# Substitutions in an antibody Fv directed at a Bacteroidota antitoxin

An aspartate on the face of a helix marks the center of this site on a Bacteroidota antitoxin, with glutamates, lysines and a hydrophobic patch around it. All structures and binding outcomes here were computed predictions, and none was measured in an assay.

Target sequence: MAKIKTLKSEAQDYFDTSMSNMSTSDRVKASREGKRLILAINEFFKETNEASLMDLMKEITVKKKKIEVRLKGRR

Starting Fv: VH: EVQLVESGGGLVQPGGSLRLSCAASGFDFDDYSMNWVRQAPGKGLEWVSWISSDDSSTYYADSVKGRFTISRDNAKNSLSLQMNSLRDEDTAVYYCARAIFIGGSWALDVWGQGTTVTVSS VL: DIQMTQSPSSVSASVGDRVTITCRASQGINDALAWYQQKPGKAPKFLIYAASNLQSGVPSRFSGSGSGTDFTLTISSLQPEDFATYYCLQLYSYPRTFGGGTKVEIK

Structure prediction before any mutation:
């Protein structure tokens, strides 16, 4: 089970990921990574009811959706 | 050169309305959630409202809930606060502030210089 | 709602003094606390995130500590430019809440 500190660090890395150089394969991997992060963070949210974790999951979801809409990266 | 600039403050009578704007530049506005924070004359800071980066979710302080509406136009890099049914206690400098996730926690890292709202008869 | 009790409300100190400001949360907030400096007529300036991490460009004389409910901002050697009001902010839950502020005055 990943520690919440590790998940928060990975979430920050996810936010810092540039979308401008992503291939279709990169986008598929990033979509899967976003889903993994959301589900893992949600297990901690269920325990704590911490709204900051809900905000984190919401913002990861936003980036994940942006990545998924652009299945073939342009510039 | 990350910058936030508020506008739209002024003098308004109790019960009136006012719309504040915050212009963002120097960063990808649609990647960040945004906040309004106010400060009454001679008083401390009070958080007012938050909006998610894609405007799908909002929160409000109880003191403004039902009267204020936060919104954003990501195409124009603009944040807004519609203030209705204004009261004397809404008199304040209003700041917009960008939220970031850093060090495993949220923070308000960039602030505008504020716009003044005076609610007076 | 999470109340942030900040103390002292003001402090008068000399250049070179060590100044300690505290915030206490009414419930545990882990490390979801930021510190801000505000000078008269200016917007707040971001100092510290996640209770103990210095924002880029903030002088090393500033430090933060604490987790859970008790938090401290320390200025190790007060400088003339440090007179200001300091606020803590919890970002653990909504509503987000500030402490009442601590005014630091230079003698």

Numbering is sequential along each chain. Binder residues carry HC (heavy chain) or LC (light chain), and unprefixed residues are the target's.

Initially, that aspartate, D55, was enclosed by HC W50, HC W106, LC Y94 and LC R96. Further along the helix, HC S53 hydrogen-bonded to E59, while HC D30 and HC D31 paired with K66. Each design was built on and compared with the best so far, called the working design.

## 1. HC S53Y

In the HC S53Y variant, predicted recognition of the target was far poorer than at the start. The CDR-H2 serine had formed side-chain and backbone hydrogen bonds with E59. The tyrosine variant could not be placed reliably, possibly because the ring was too large for this position.

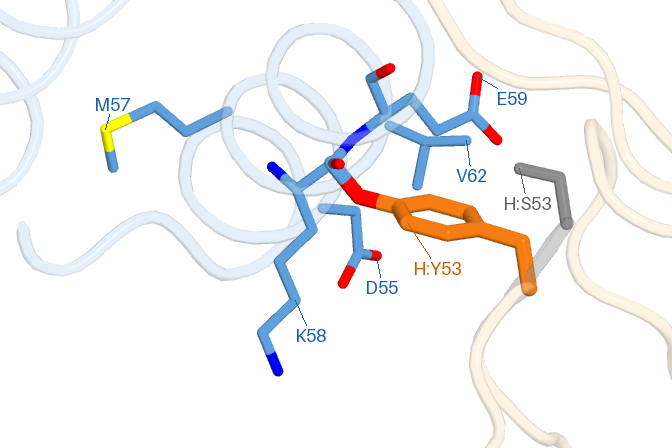
HC S53Y near D55, K58, E59 and V62, with the old side chain gray, the new one orange and target residues blue. In every panel, a dashed line is a polar contact in that particular model; some don't hold up in repeat predictions, and the text doesn't count them.

## 2. HC S53D + LC N30S

Model output for HC S53D + LC N30S indicated impaired binding. No dependable pose emerged. Aspartate would put a negative charge beside E59, a plausible cost, although the change at LC N30, which had only grazed E50, was not tested separately.

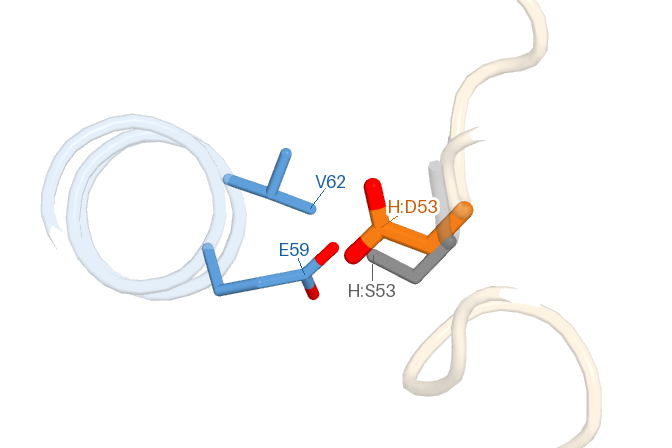
HC S53D with target E59 and V62.

## 3. HC S57G + HC I102L

Introducing HC S57G + HC I102L gave essentially no shift in predicted binding, and the starting design was retained. Glycine gave up the serine's hydrogen bond and packing with K58, suggesting that these were dispensable. HC L102 brushed Q12 as the isoleucine had.

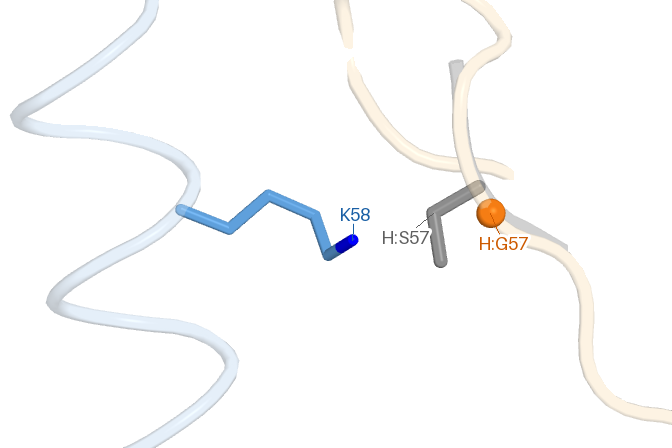
HC S57G beside target K58.

## 4. HC F101Y + LC S93N

In the HC F101Y + LC S93N variant, predicted recognition improved, and this became the working design. The CDR-H3 ring still lay against K8, F15 and L56, and the residue gained a backbone hydrogen bond to Q12, while HC G104 lost its bond to K8. In CDR-L3, asparagine hydrogen-bonded to the backbone of A51, which the shorter serine had scarcely reached. Either substitution could have supplied the gain.

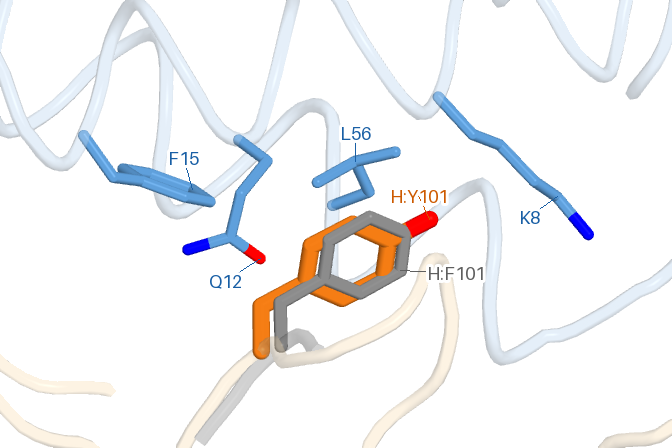
HC F101Y among target K8, Q12, F15 and L56.

## 5. HC S57E + HC W106L

For HC S57E + HC W106L, the model predicted severely impaired binding. The tryptophan had spanned S52, D55, L56 and E59 and hydrogen-bonded to the S52 backbone. Leucine has neither that breadth nor a side-chain donor, which may explain the loss. However, the new pose was uncertain, and the serine facing K58 had also been replaced.

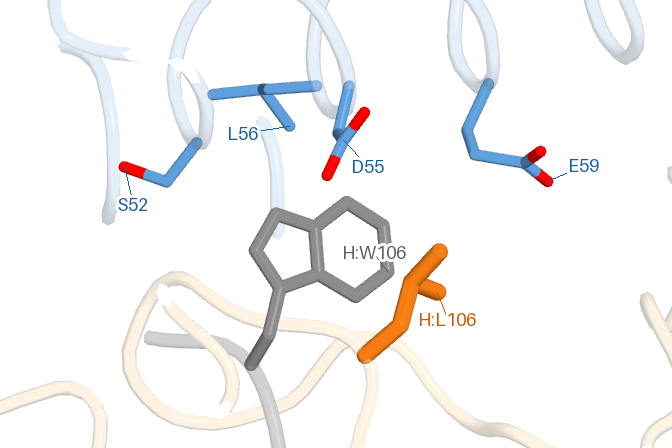
HC W106L with target S52, D55, L56 and E59.

## 6. HC S53T + LC Y94M

Introducing HC S53T + LC Y94M produced a large decline in predicted binding. Threonine kept the bonds to E59 and added contact with V62. Methionine lost the tyrosine's hydrogen bond to D55 and its packing against A51 and D55, and HC W50 also came away from D55. The loosened enclosure of that aspartate seemed the likelier cause, though neither substitution was isolated.

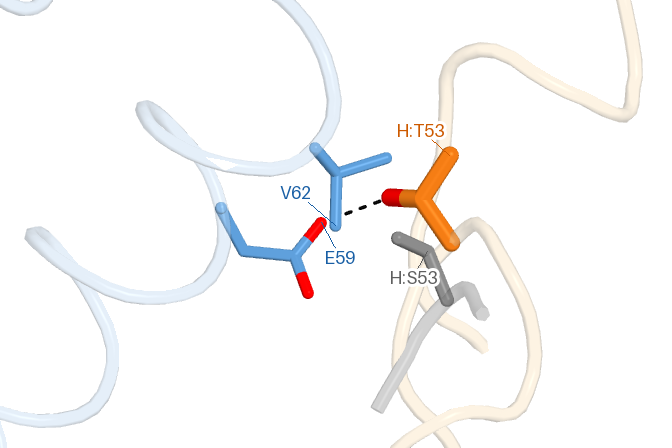
HC S53T beside target E59 and V62.

## 7. HC D30Y + HC I102T

In the HC D30Y + HC I102T variant, computed recognition was poorer than in the working design. Tyrosine rested against V62 and K66 but gave up the salt bridge and backbone hydrogen bond to K66. HC T102 preserved a backbone bond to Q12. The visible losses thus lay at K66, although a cost from the more polar threonine could not be excluded.

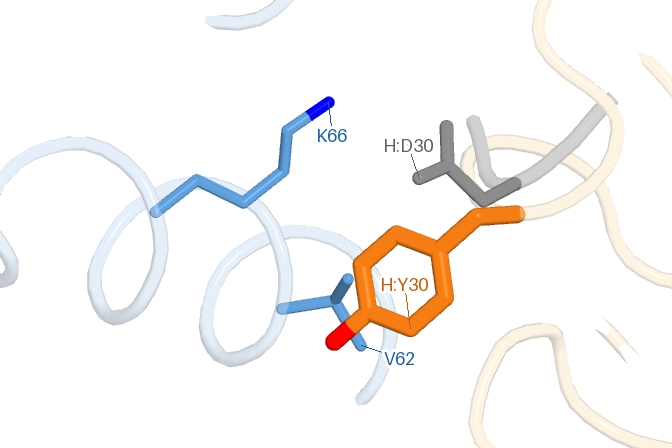
HC D30Y with target V62 and K66.

## 8. LC Y92L

Model output for LC Y92L showed greatly improved binding, and the substitution was carried forward. Leucine kept the packing against E50 and the main-chain hydrogen bond with S52, and added another with A51. LC N30 gained a hydrogen bond to E50, and HC G104 regained its bond to K8. In this background, the smaller side chain may have let CDR-L3 settle more closely against the start of the helix.

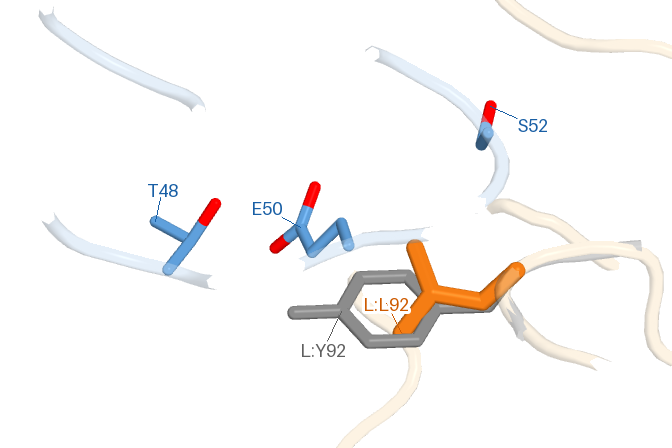
LC Y92L near target T48, E50 and S52.

## 9. HC S52L + HC Y101F

Introducing HC S52L + HC Y101F improved predicted binding and gave a new working design. HC S52 had hardly reached E59, whereas leucine lay across K58, E59 and V62, and HC S33 gained a backbone bond to E59. Valine and the aliphatic stems of lysine and glutamate offer a surface suited to leucine. The restored HC F101 kept the ring contacts and made a backbone bond to Q12, so its hydroxyl appeared unnecessary. The individual contributions were not resolved.

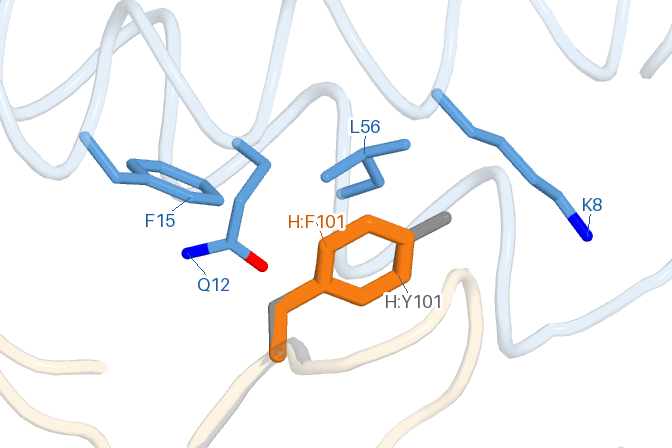
HC Y101F among target K8, Q12, F15 and L56.

## 10. HC D31K + HC F101E

In the HC D31K + HC F101E variant, predicted recognition was poorer. Lysine abolished the salt bridge to K66 and only skimmed E59. Glutamate retained contact with L56 but lost K8, Q12 and F15. Both the charge reversal and the placement of a carboxylate on a hydrophobic patch could have contributed.

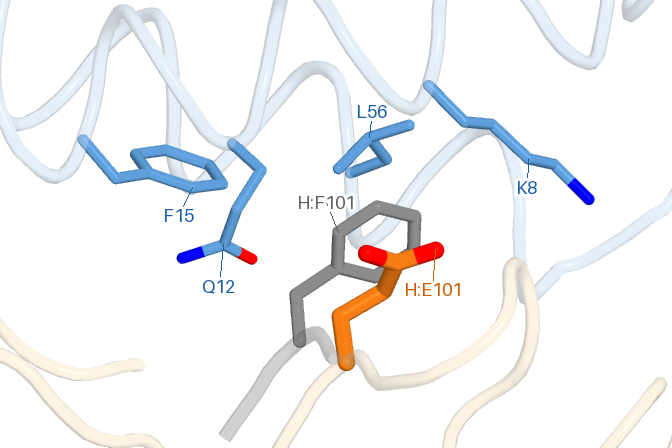
HC F101E with target K8, Q12, F15 and L56.

## 11. HC D54N

For HC D54N, the model returned essentially unaltered binding, and the aspartate was kept. Both side chains rested against V62, suggesting that the negative charge mattered little here.

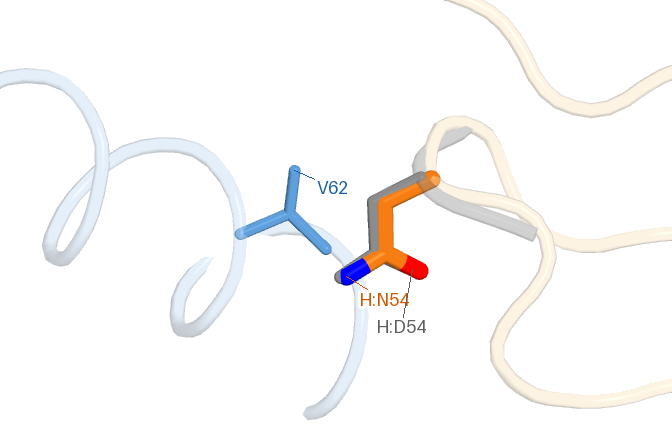
HC D54N beside target V62.

## 12. HC Y59M

Introducing HC Y59M brought no appreciable shift in predicted binding, so the working design stood. Tyrosine had made only glancing contact with D55 and K58, and methionine made no lasting contact, consistent with a peripheral position.

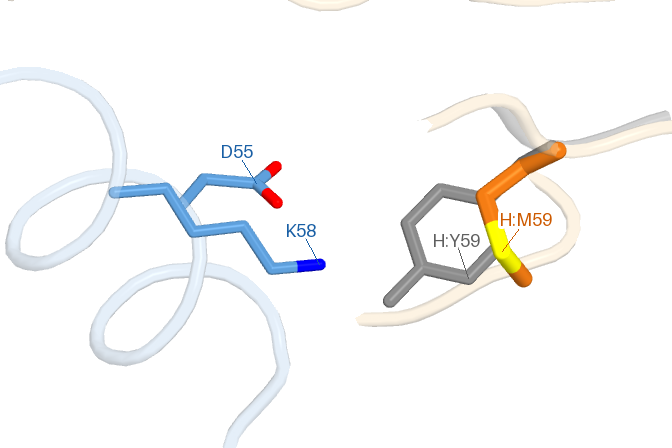
HC Y59M near target D55 and K58.

## 13. HC D54F + LC Y94R

In the HC D54F + LC Y94R variant, modelled recognition was far poorer. Phenylalanine maintained contact with V62, while arginine exchanged the tyrosine's packing and hydrogen bond at D55 for a salt bridge. HC L52 lost V62, and HC S33 lost its bond to E59. A complementary charge may have been no replacement for the ring, although added bulk in CDR-H2 could also have disturbed the fit.

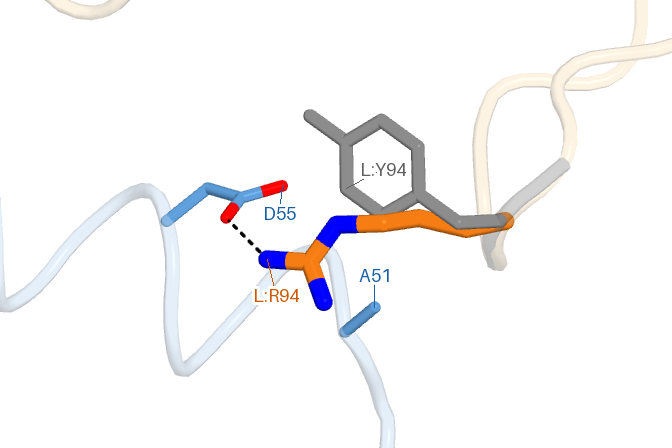
LC Y94R with target A51 and D55.

## 14. HC S53I

Model output for HC S53I indicated impaired binding. Isoleucine lay against E59 and V62 but lacked the serine's hydrogen bonds to E59. Made alone, this substitution suggested that nonpolar contact could not compensate for a small hydroxyl donor beside the carboxylate.

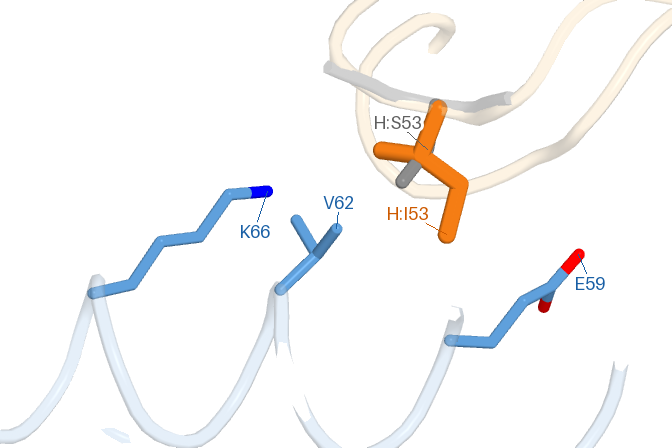
HC S53I near target E59, V62 and K66.

## 15. HC D30W + HC Y59E

Introducing HC D30W + HC Y59E left predicted binding about the same, and neither was adopted. Tryptophan lost the salt bridge to K66 but lay against that lysine and, unlike the earlier tyrosine, kept the backbone hydrogen bond. HC E59 had no persistent target contact. The backbone bond at HC position 30 may therefore have mattered more than the charge.

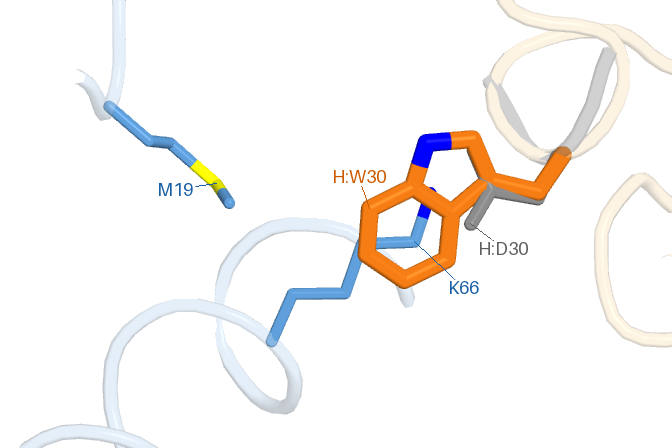
HC D30W with target M19 and K66.

## 16. HC S33D

In the HC S33D variant, predicted recognition was poorer than in the working design. The backbone hydrogen bond to E59 gave way to a close approach of like charges. HC L52 also lost its packing with E59 and V62, and HC W50 with D55, suggesting that repulsion unsettled the neighboring contacts.

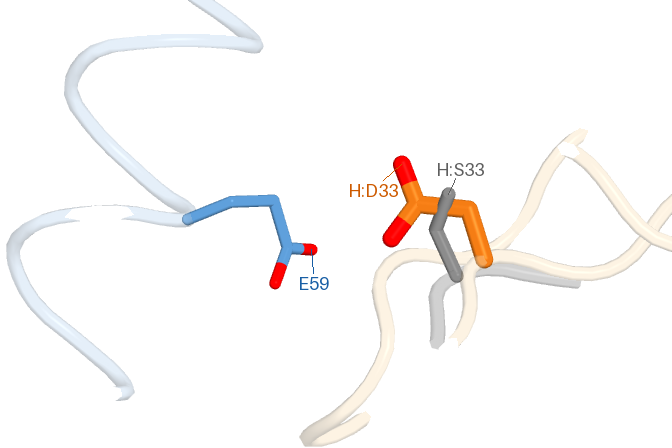
HC S33D beside target E59.

## 17. LC R96D

For LC R96D, the model predicted impaired binding. The salt bridge to D55 disappeared, the new aspartate found no stable partner on the target, and HC W50 again left D55. New heavy-chain hydrogen bonds to Q12, K58 and E59 apparently did not offset the loss of a countercharge at the center of the site.

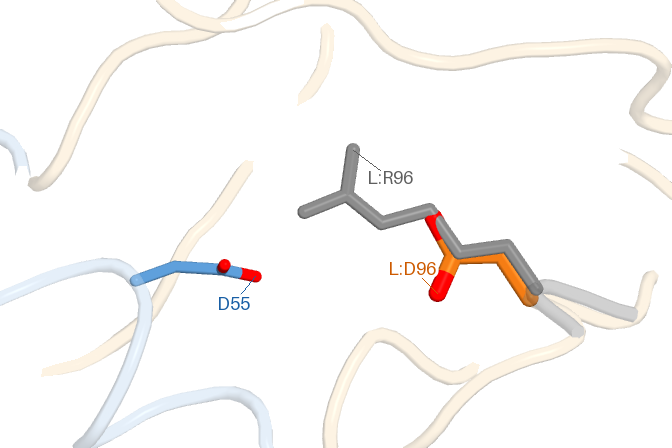
LC R96D with target D55.

## 18. HC A99L + LC L92Y

Introducing HC A99L + LC L92Y gave no clear shift in predicted binding, and the working design was retained. Neither side chain at HC position 99 steadily engaged the target. Tyrosine kept the contacts with E50 and S52, although the bond from LC N30 to E50 was among those lost elsewhere. The contacts did not explain why reversing a large earlier gain cost so little; compensation by HC L99 or the changed background remained possible.

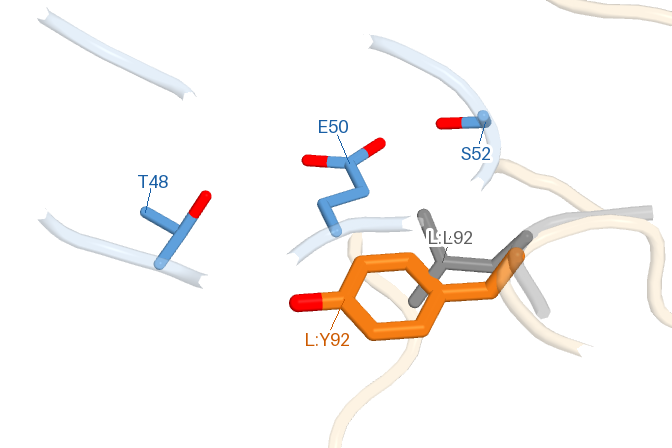
LC L92Y near target T48, E50 and S52.

## The final design and the target's preferences

Design 9 was the best overall, with a confidently modelled interface and far better predicted binding than the start. It carried HC S52L + LC Y92L + LC S93N, with HC position 101 returned to phenylalanine.

Final Fv: VH: EVQLVESGGGLVQPGGSLRLSCAASGFDFDDYSMNWVRQAPGKGLEWVSWILSDDSSTYYADSVKGRFTISRDNAKNSLSLQMNSLRDEDTAVYYCARAIFIGGSWALDVWGQGTTVTVSS VL: DIQMTQSPSSVSASVGDRVTITCRASQGINDALAWYQQKPGKAPKFLIYAASNLQSGVPSRFSGSGSGTDFTLTISSLQPEDFATYYCLQLLNYPRTFGGGTKVEIK

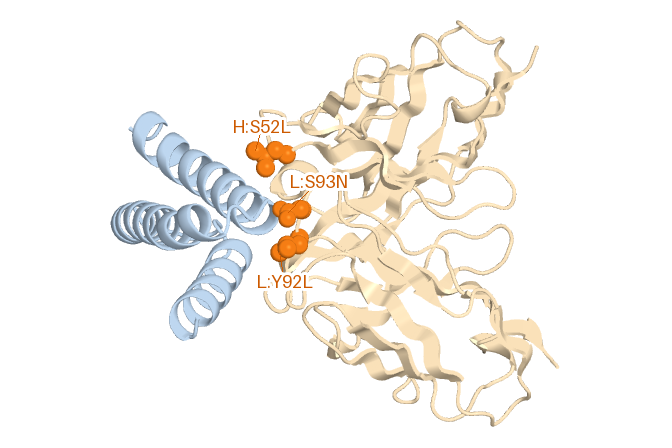
The final complex, with the target pale blue, the binder pale orange and side chains that differ from the start as orange spheres.

The predictions favored enclosing D55 with the aromatic HC W50, HC W106 and LC Y94, and pairing it with the positive LC R96. At E59 they favored small, neutral polar residues, HC S33 and HC S53, beside a hydrophobic HC L52 reaching K58 and V62. The patch formed by K8, F15 and L56 suited an aromatic ring at HC position 101. The stretch from E50 to S52 was held largely through its backbone, by LC L92 and LC N93, although the advantage of leucine appeared to depend on context. K66 was met by HC D30 and HC D31, with tryptophan tolerated at the former.

Asparagine at HC position 54 and the changes at HC position 59 made little predicted difference. The predictions argued against acidic residues facing D55 or E59, against bulky or nonpolar replacements for HC S53 and, on the evidence of paired substitutions only, against removing the rings of HC F101, HC W106 or LC Y94.